A helical minibinder against a STAS domain

The surface covered by the binder lay mostly on the helices of a STAS domain-containing protein from Gammaproteobacteria. It combined nonpolar patches with exposed charged side chains and a few loop residues. The binder was a 74-residue chain with three helices.

Target sequence: MVSNRVKAQFERQSDGVFLLSGELSFASVPGVLRESEPLLANRNGADVTITIDLQAVGRSDSAGIALLVEWLRNAKNQNSDITFLNIPPQMLALTRLSGLETVLGLPKTAS

Starting binder sequence: SKRIARELEKLAELYDKGGEAMRAQAGGDEYLLRLADSEEDIAKIIRKRVRNDPEEAERLGPEYLAEIREFMAQ

Predicted structure:
């Protein structure tokens, strides 16, 4: 069983900065969450800033936004700040139209 | 017209069904259970947008509706 790992990867780029790549799906996202948890853990209890770059994310189903929401929840629970960069157009549309933009910390749309 | 609200309700239902599927397959897997919770929370947020701020949804709809429909058609 390797399906969820073949389509998505989560890699540290530098301290506090990570790249999420590949396809985000029901099959791949649980593995990404499992792999990312120790990398994102705040073991010192200090305020930590985490940046996750989505520029290399391809297609995403409903699990993609659920992953971001779960990461946000975990960051809040451990006193970390999390920022998402380069959200793909389809995911961005979901967040802005659905009212998730504020929850995910995205820039407000112009009125 | 209520076109954007109907599409958002369909999107909320998609997230509810996603959460149900994740719970059904979880078998005690904590990561699937946590993701199921997040799917359900997203559905709640979407319905809250429809109930509490329908005019903002209609204002944004023309810009994003095509992307949402393509997403759901998959």
């Amino acid at each position: 069983m390797v399906s969820n790992r073949v389509k998505a990867q989560f890699e540290r780029q530098s301290d506090g900065v990570f790249l999420l790549s590949g396809e985000l799906s029901f099959a791949s996202v649980p593995g990404v969450l499992r792999e990312s948890e120790p990398l994102l853990a705040n073991r010192n209890g200090a305020d930590v800033t985490i940046t996750i770059d989505l520029q290399a994310v391809g297609r995403s189903d409903s699990a993609g936004i659920a992953l971001l929401v779960e990461w946000l929840r975990n960051a809040k629970n451990q006193n970390s700040d999390i920022t998402f960069l380069n959200i793909p157009p389809q995911m961005l549309a979901l967040t802005r139209l659905s009212g998730l933009e504020t929850v995910l910390g995205l820039p407000k749309t112009a009125s | 017209s209520k076109r954007i609200a109907r599409e958002l309700e369909k999107l909320a239902e998609l997230y509810d069904k996603g959460g149900e599927a994740m719970r059904a397959q979880a078998g005690g897997d904590e990561y699937l259970l946590r993701l199921a919770d997040s799917e359900e929370d997203i559905a709640k947020i979407i319905r809250k947008r429809v109930r509490n701020d329908p005019e903002e949804a209609e204002r944004l709809g023309p810009e994003y509706l095509a992307e949402i429909r393509e997403f759901m058609a998959q």

All structures here were computed rather than measured, so every effect on binding is a prediction. Each trial was compared with the parent, the best design up to that point, and its mutations were kept only if it improved on that parent. Residues belong to the binder unless marked as the target's.

1. Introducing phenylalanine in place of both Leu35 and Glu39 brought a predicted decline in binding. Leu35, in the second helix, had rested against target Val29, Pro30, Leu33 and Ala66; the ring left Pro30 and reached toward target Leu67 and Glu70. Phe39 gained target Phe26 but could not reproduce the glutamate's hydrogen bonds to target Ser62 and the Ala63 backbone. The added nonpolar surface apparently did not repay those losses.

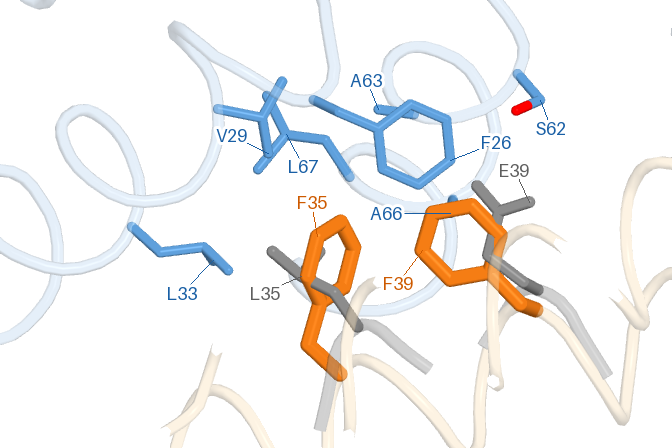
Phenylalanines at 35 and 39 near target Phe26, Leu33, Ser62 and Ala66, with old side chains gray, new ones orange and target residues blue. Here and below, any dashes link polar atoms that lie close in one sampled model; the text counts only contacts that most of the models share.

2. With tyrosine in place of Leu35 and aspartate in place of Ala57, the bottom line was much poorer predicted binding. Tyr35 hydrogen-bonded to the backbone of target Ala63 but, like phenylalanine, lost target Pro30. Asp57, in the third helix, made no steady target contact. The nonpolar site around position 35 seemed to suit leucine better than a ring.

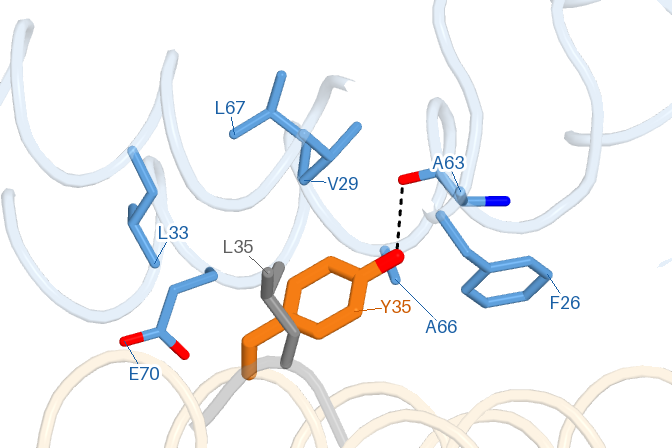
Tyrosine in place of Leu35 among target Val29, Leu33, Ala63, Ala66 and Leu67.

3. Under glutamine in place of both Gly18 and Arg49, with glutamate in place of Gln25, modelled binding was worse. In the first helix, Gln18 added hydrogen bonds to target Asp61 and Ser62, and Glu25 met target Phe26. However, Arg49 had hydrogen-bonded to the backbone of target Arg96 and Leu97, and the shorter, neutral Gln49 only grazed that region. This loss may have outweighed the gains.

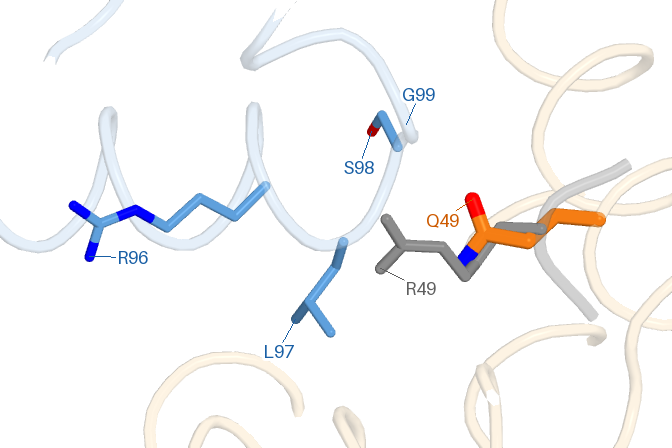
Glutamine in place of Arg49 beside target Arg96, Leu97, Ser98 and Gly99.

4. Swapping in histidine in place of Leu11 and serine in place of Leu14 left a far weaker predicted binder. His11 still lay against target Leu94 and added a hydrogen bond to target Ser98, while position 14 remained marginal to the interface. Replacing two leucines with polar residues may have cost hydrophobic burial or loosened the first helix.

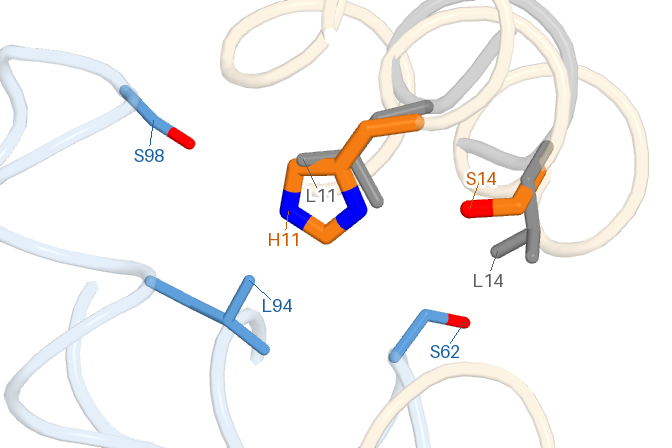
Histidine at 11 and serine at 14 near target Ser62, Leu94 and Ser98.

5. With proline in place of Leu11 and glutamate in place of Asp41, binding was expected to be much poorer. Contact with target Leu94 and the salt bridge to target Arg73 both survived, but Ile42, Ile45 and Arg49 each lost packing. Proline lacks the amide hydrogen that a helix needs, so a distorted first helix was a plausible cause.

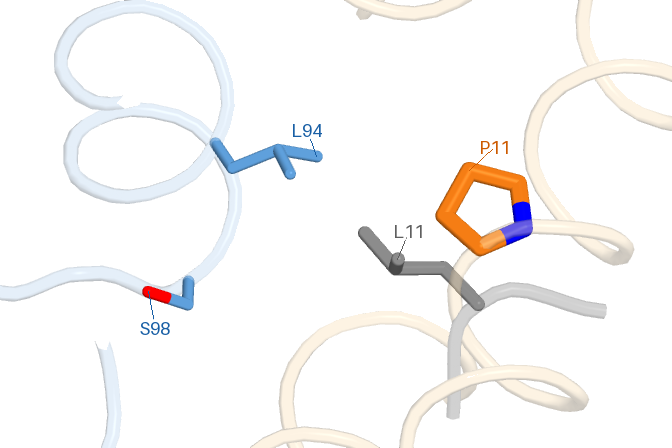
Proline in place of Leu11 near target Leu94 and Ser98.

6. Given arginine in place of Leu35, glutamate in place of Arg49 and threonine in place of Gly61, the binder was predicted to bind far less readily. No reliable pose emerged, so new contacts could not be read. In the parent's arrangement, Arg35 would have brought charge into a nonpolar site, and Glu49 would have had no donor for the target's backbone carbonyls.

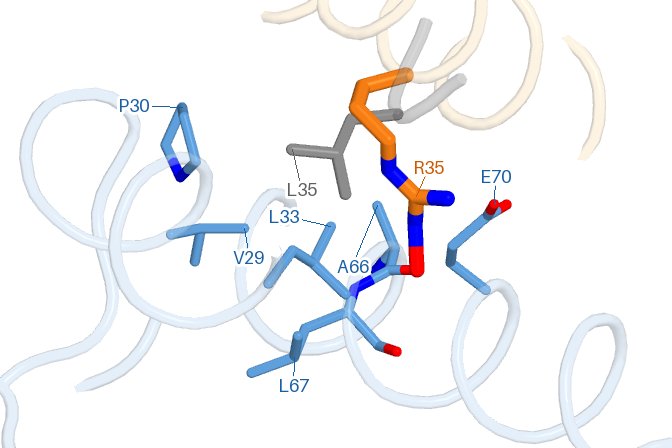
Arginine in place of Leu35, with target Val29, Pro30, Leu33 and Ala66.

7. Introducing alanine in place of Leu8, valine in place of Arg49 and methionine in place of Leu60 gave a decline in computed binding. All three positions bordered target Leu97. Ala8 no longer reached it, whereas Val49 and Met60 lay against it. Valine could not donate the arginine's hydrogen bonds, and the new packing seemed an inadequate substitute.

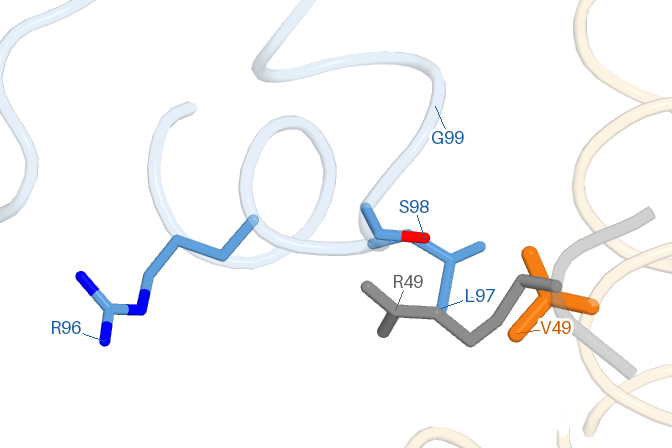
Valine in place of Arg49 beside target Arg96, Leu97, Ser98 and Gly99.

8. For lysine in place of Ile45 and tyrosine in place of Arg59, the net result was poorer predicted binding. Lys45 kept the contact with target Leu100 but carried a charge to that nonpolar spot, and nearby Arg49 lost its hold on target Leu97 and Ser98. Tyr59 gave up the arginine's contact with target Ser111, at the chain's end. Either mutation could have contributed.

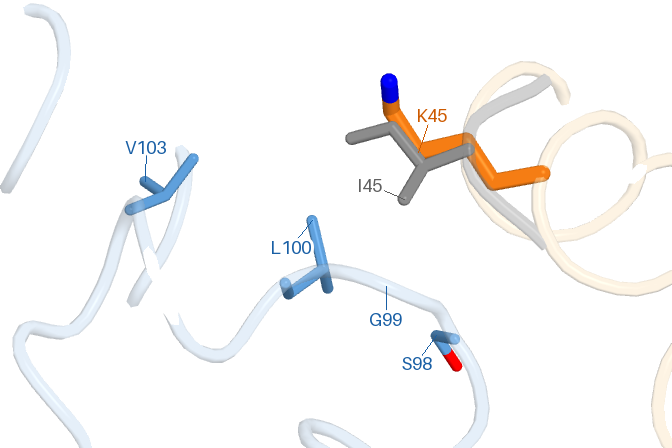
Lysine in place of Ile45 near target Ser98, Gly99, Leu100 and Val103.

9. Under methionine in place of Tyr15, leucine in place of Ile42 and tyrosine in place of Leu60, modelled binding was much worse. Met15 stayed on target Ser62, and Tyr60 settled against target Arg96 and Leu97. Leu42 kept target Ile65 and Ala66 but lost Val69 and Leu100. The whole pose shifted, which made the cause hard to assign.

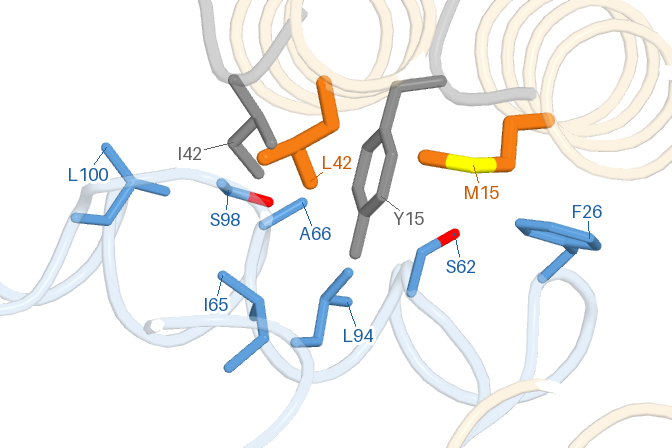
Leucine at 42 and methionine at 15 near target Ser62, Ile65, Ala66 and Leu100.

10. Swapping in valine in place of Glu30, with lysine in place of both Leu35 and Asp41, produced a much weaker predicted binder. The model found no dependable pose. Valine removed a like charge near target Glu37, but Lys35 would have faced nonpolar residues, and Lys41 would have turned the attraction to target Arg73 into repulsion.

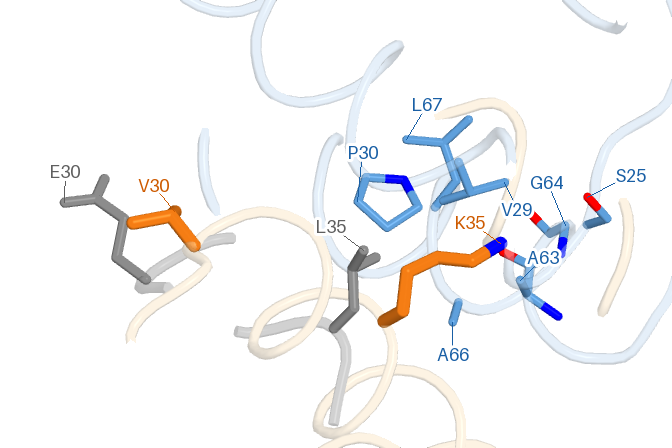
Lysine at 35 and valine at 30, laid onto the parent's pose, with target Val29, Pro30, Ala66 and Leu67.

11. With glutamine in place of Gly18, arginine in place of Ala21 and valine in place of Ile42, binding was expected to be better. Arg21 lay against target Phe26, which alanine had scarcely reached; arginine's long chain and flat tip suit an aromatic face. Gln18 only brushed target Asp61 and Ser62, though replacing glycine may have steadied the helix. Val42 retained just target Leu100, while Ile45 gained target Val103. No single mutation could be credited, and all three passed into the new parent.

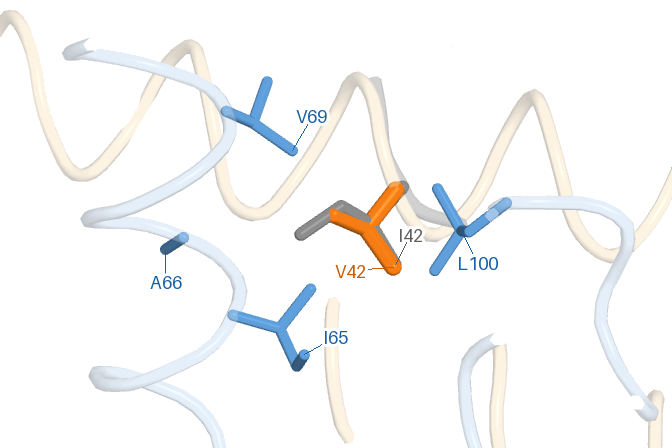
Valine in place of Ile42 near target Ile65, Ala66, Val69 and Leu100.

12. Carrying tryptophan in place of Leu32 and phenylalanine in place of Leu65, the binder was predicted to bind less readily. Trp32 kept target Pro30 and added target Phe26, while position 65 still had no steady target contact. Elsewhere, Leu11 lost target Leu94 and Ile45 lost target Val103, suggesting that the extra bulk disturbed the seating of the helices.

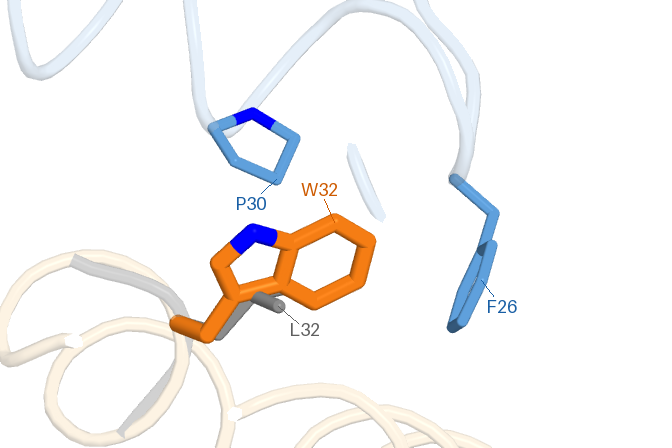
Tryptophan in place of Leu32 beside target Phe26 and Pro30.

13. Introducing glutamine in place of Arg21, aspartate in place of Ser38 and lysine in place of Arg49 caused a steep predicted decline in binding. Asp38 formed a salt bridge with target Arg73 but set its charge beside target Glu70, to which serine had hydrogen-bonded. Gln21 largely withdrew from target Phe26. Lys49 lost the bonds to the target backbone, suggesting that positive charge alone could not replace arginine's reach and geometry.

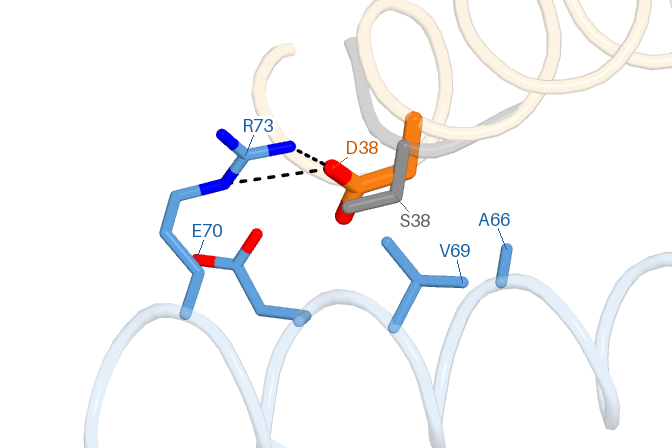
Aspartate in place of Ser38 among target Ala66, Val69, Glu70 and Arg73.

14. For phenylalanine in place of Tyr15 and tyrosine in place of Gln25, the bottom line was improved predicted binding. Phe15 kept target Ser62 and Leu94 and added target Ile65, a largely nonpolar setting that may favor a ring without a hydroxyl. Tyr25 took over the contact with target Phe26, pairing aromatic with aromatic. Gln18 also gained a hydrogen bond to target Asp61. The two mutations, whose shares were not separated, were carried forward.

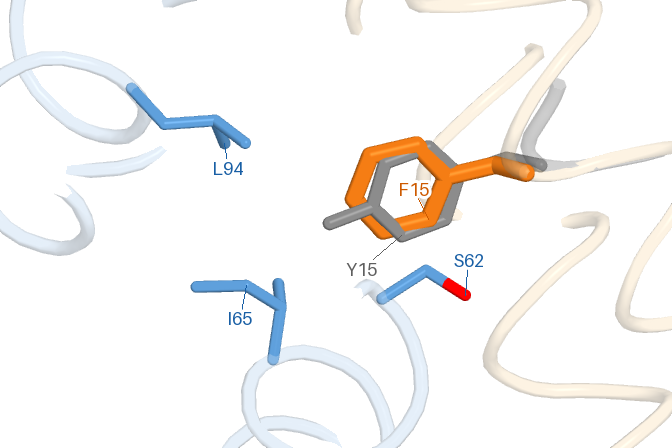
Phenylalanine in place of Tyr15 among target Ser62, Ile65 and Leu94.

15. Under phenylalanine in place of Leu8, lysine in place of Arg21 and tyrosine in place of Met22, computed binding was far worse. Phe8 stayed on target Leu97 and Lys21 on target Phe26. Tyr22 added target Pro30 and a hydrogen bond to the Phe26 backbone. Arg49 rearranged and Leu60 lost target Leu97, but the contacts did not explain so large a drop.

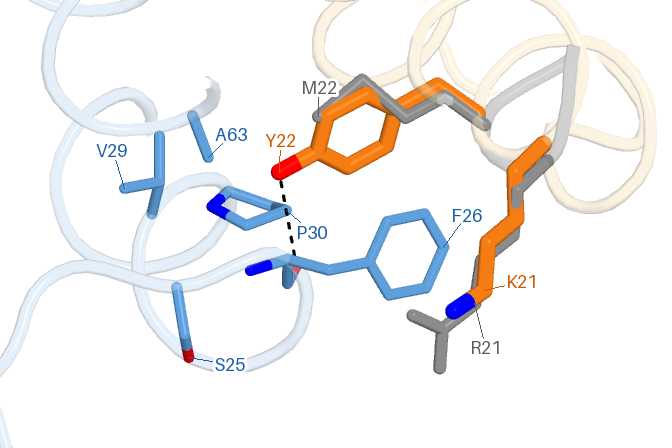
Tyrosine at 22 and lysine at 21 near target Phe26, Pro30 and Ala63.

16. Swapping in leucine in place of Gln18 and lysine in place of Glu70 left a weaker predicted binder. Leu18 nestled against target Phe26, Ser62 and Ala63 but could not hydrogen-bond to target Asp61. Lys70, in the third helix, lost the glutamate's bond to target Gln90. This edge of the site appeared to favor polar partners.

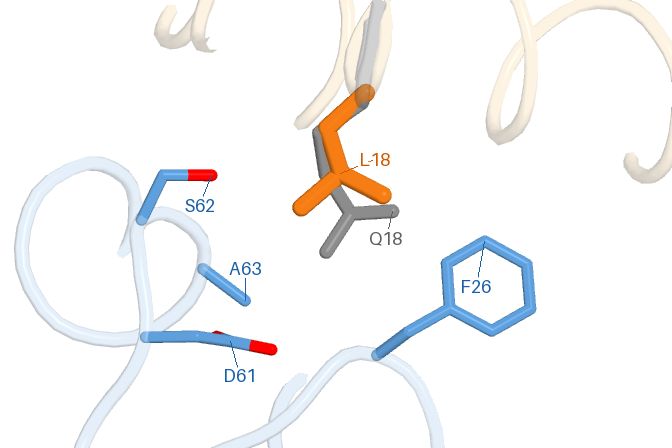
Leucine in place of Gln18 near target Phe26, Asp61, Ser62 and Ala63.

17. With phenylalanine in place of both Leu11 and Ser38, binding was expected to be far poorer. No trustworthy pose was obtained. Ser38 had sat close against target Ala66 and Val69 while hydrogen-bonding to target Glu70 and Arg73, so a ring there probably lacked room. Phe11 may also have crowded target Leu94.

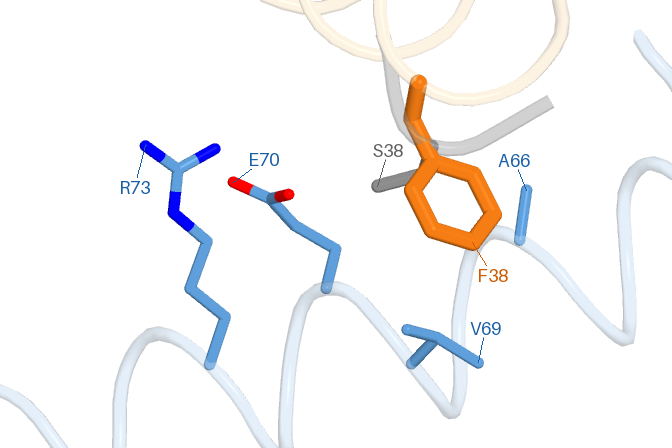
Phenylalanine in place of Ser38, with target Ala66, Val69, Glu70 and Arg73.

18. Bearing alanine in place of Leu14, glycine in place of Glu39 and valine in place of Arg49, the binder was predicted to bind much less readily. Ala14 remained peripheral. Gly39 surrendered the hydrogen bonds to target Ser62 and Ala63 and may have loosened the second helix. Val49 touched target Ser98 but lost the bond to the target Leu97 backbone, so two separate polar anchors went together.

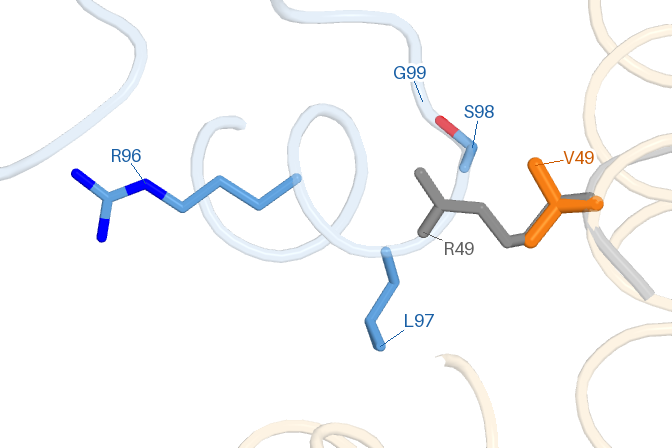
Valine in place of Arg49 near target Arg96, Leu97, Ser98 and Gly99.

19. Introducing glutamate in place of Asp29 and methionine in place of Phe71 led to a large decline in predicted binding. Glu29, in a loop, preserved the salt bridge with target Arg34. Met71 kept target Gln90 and Leu94 but no longer spanned to target Asp61 and Ser62. Loss of the broad ring was the likelier cause, although it was not tested alone.

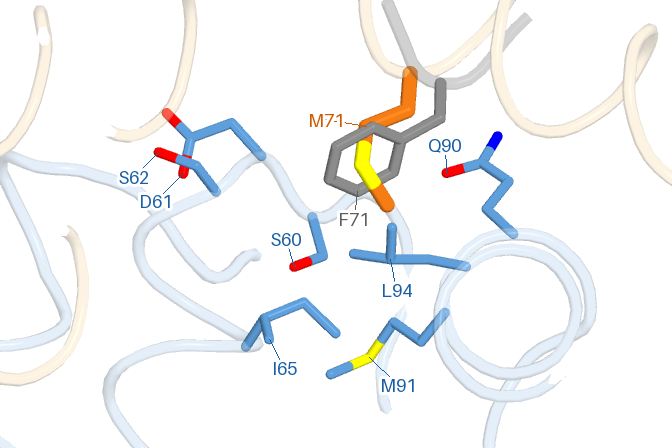
Methionine in place of Phe71 near target Asp61, Ser62, Gln90 and Leu94.

The best design overall came from trial 14. It differed from the start by Phe15, Gln18, Arg21, Tyr25 and Val42, and had better predicted binding and a confidently modelled interface.

Final binder sequence: SKRIARELEKLAELFDKQGERMRAYAGGDEYLLRLADSEEDVAKIIRKRVRNDPEEAERLGPEYLAEIREFMAQ

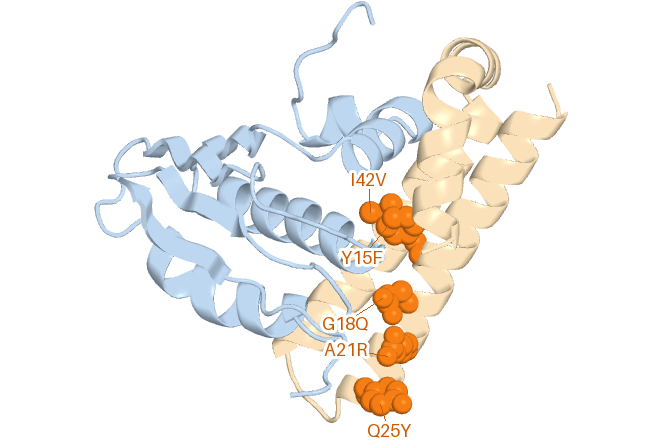
The final complex, with the target pale blue, the binder pale orange and side chains that differ from the start as orange spheres.

Because mutations always came in groups, the preferences at individual positions remained inferences. The predictions favored nonpolar side chains of fitting size at the center: Leu35 against target Val29, Pro30, Leu33 and Ala66; Leu11, Phe15 and Phe71 around target Leu94; Val42 and Ile45 on target Leu100; and Leu8 on target Leu97. They also favored covering target Phe26 with Arg21, Met22 and Tyr25.

Around this packing, the favored designs kept specific polar partners: Gln18 for target Asp61, Glu39 for target Ser62 and Ala63, a small neutral Ser38 beside target Glu70, an acid at 41 for target Arg73, and Arg49 for the backbone at target Leu97. The predictions argued against charge or a ring at 35, bulk or negative charge at 38, proline or glycine introduced into helices, and giving up an established hydrogen bond for more nonpolar contact.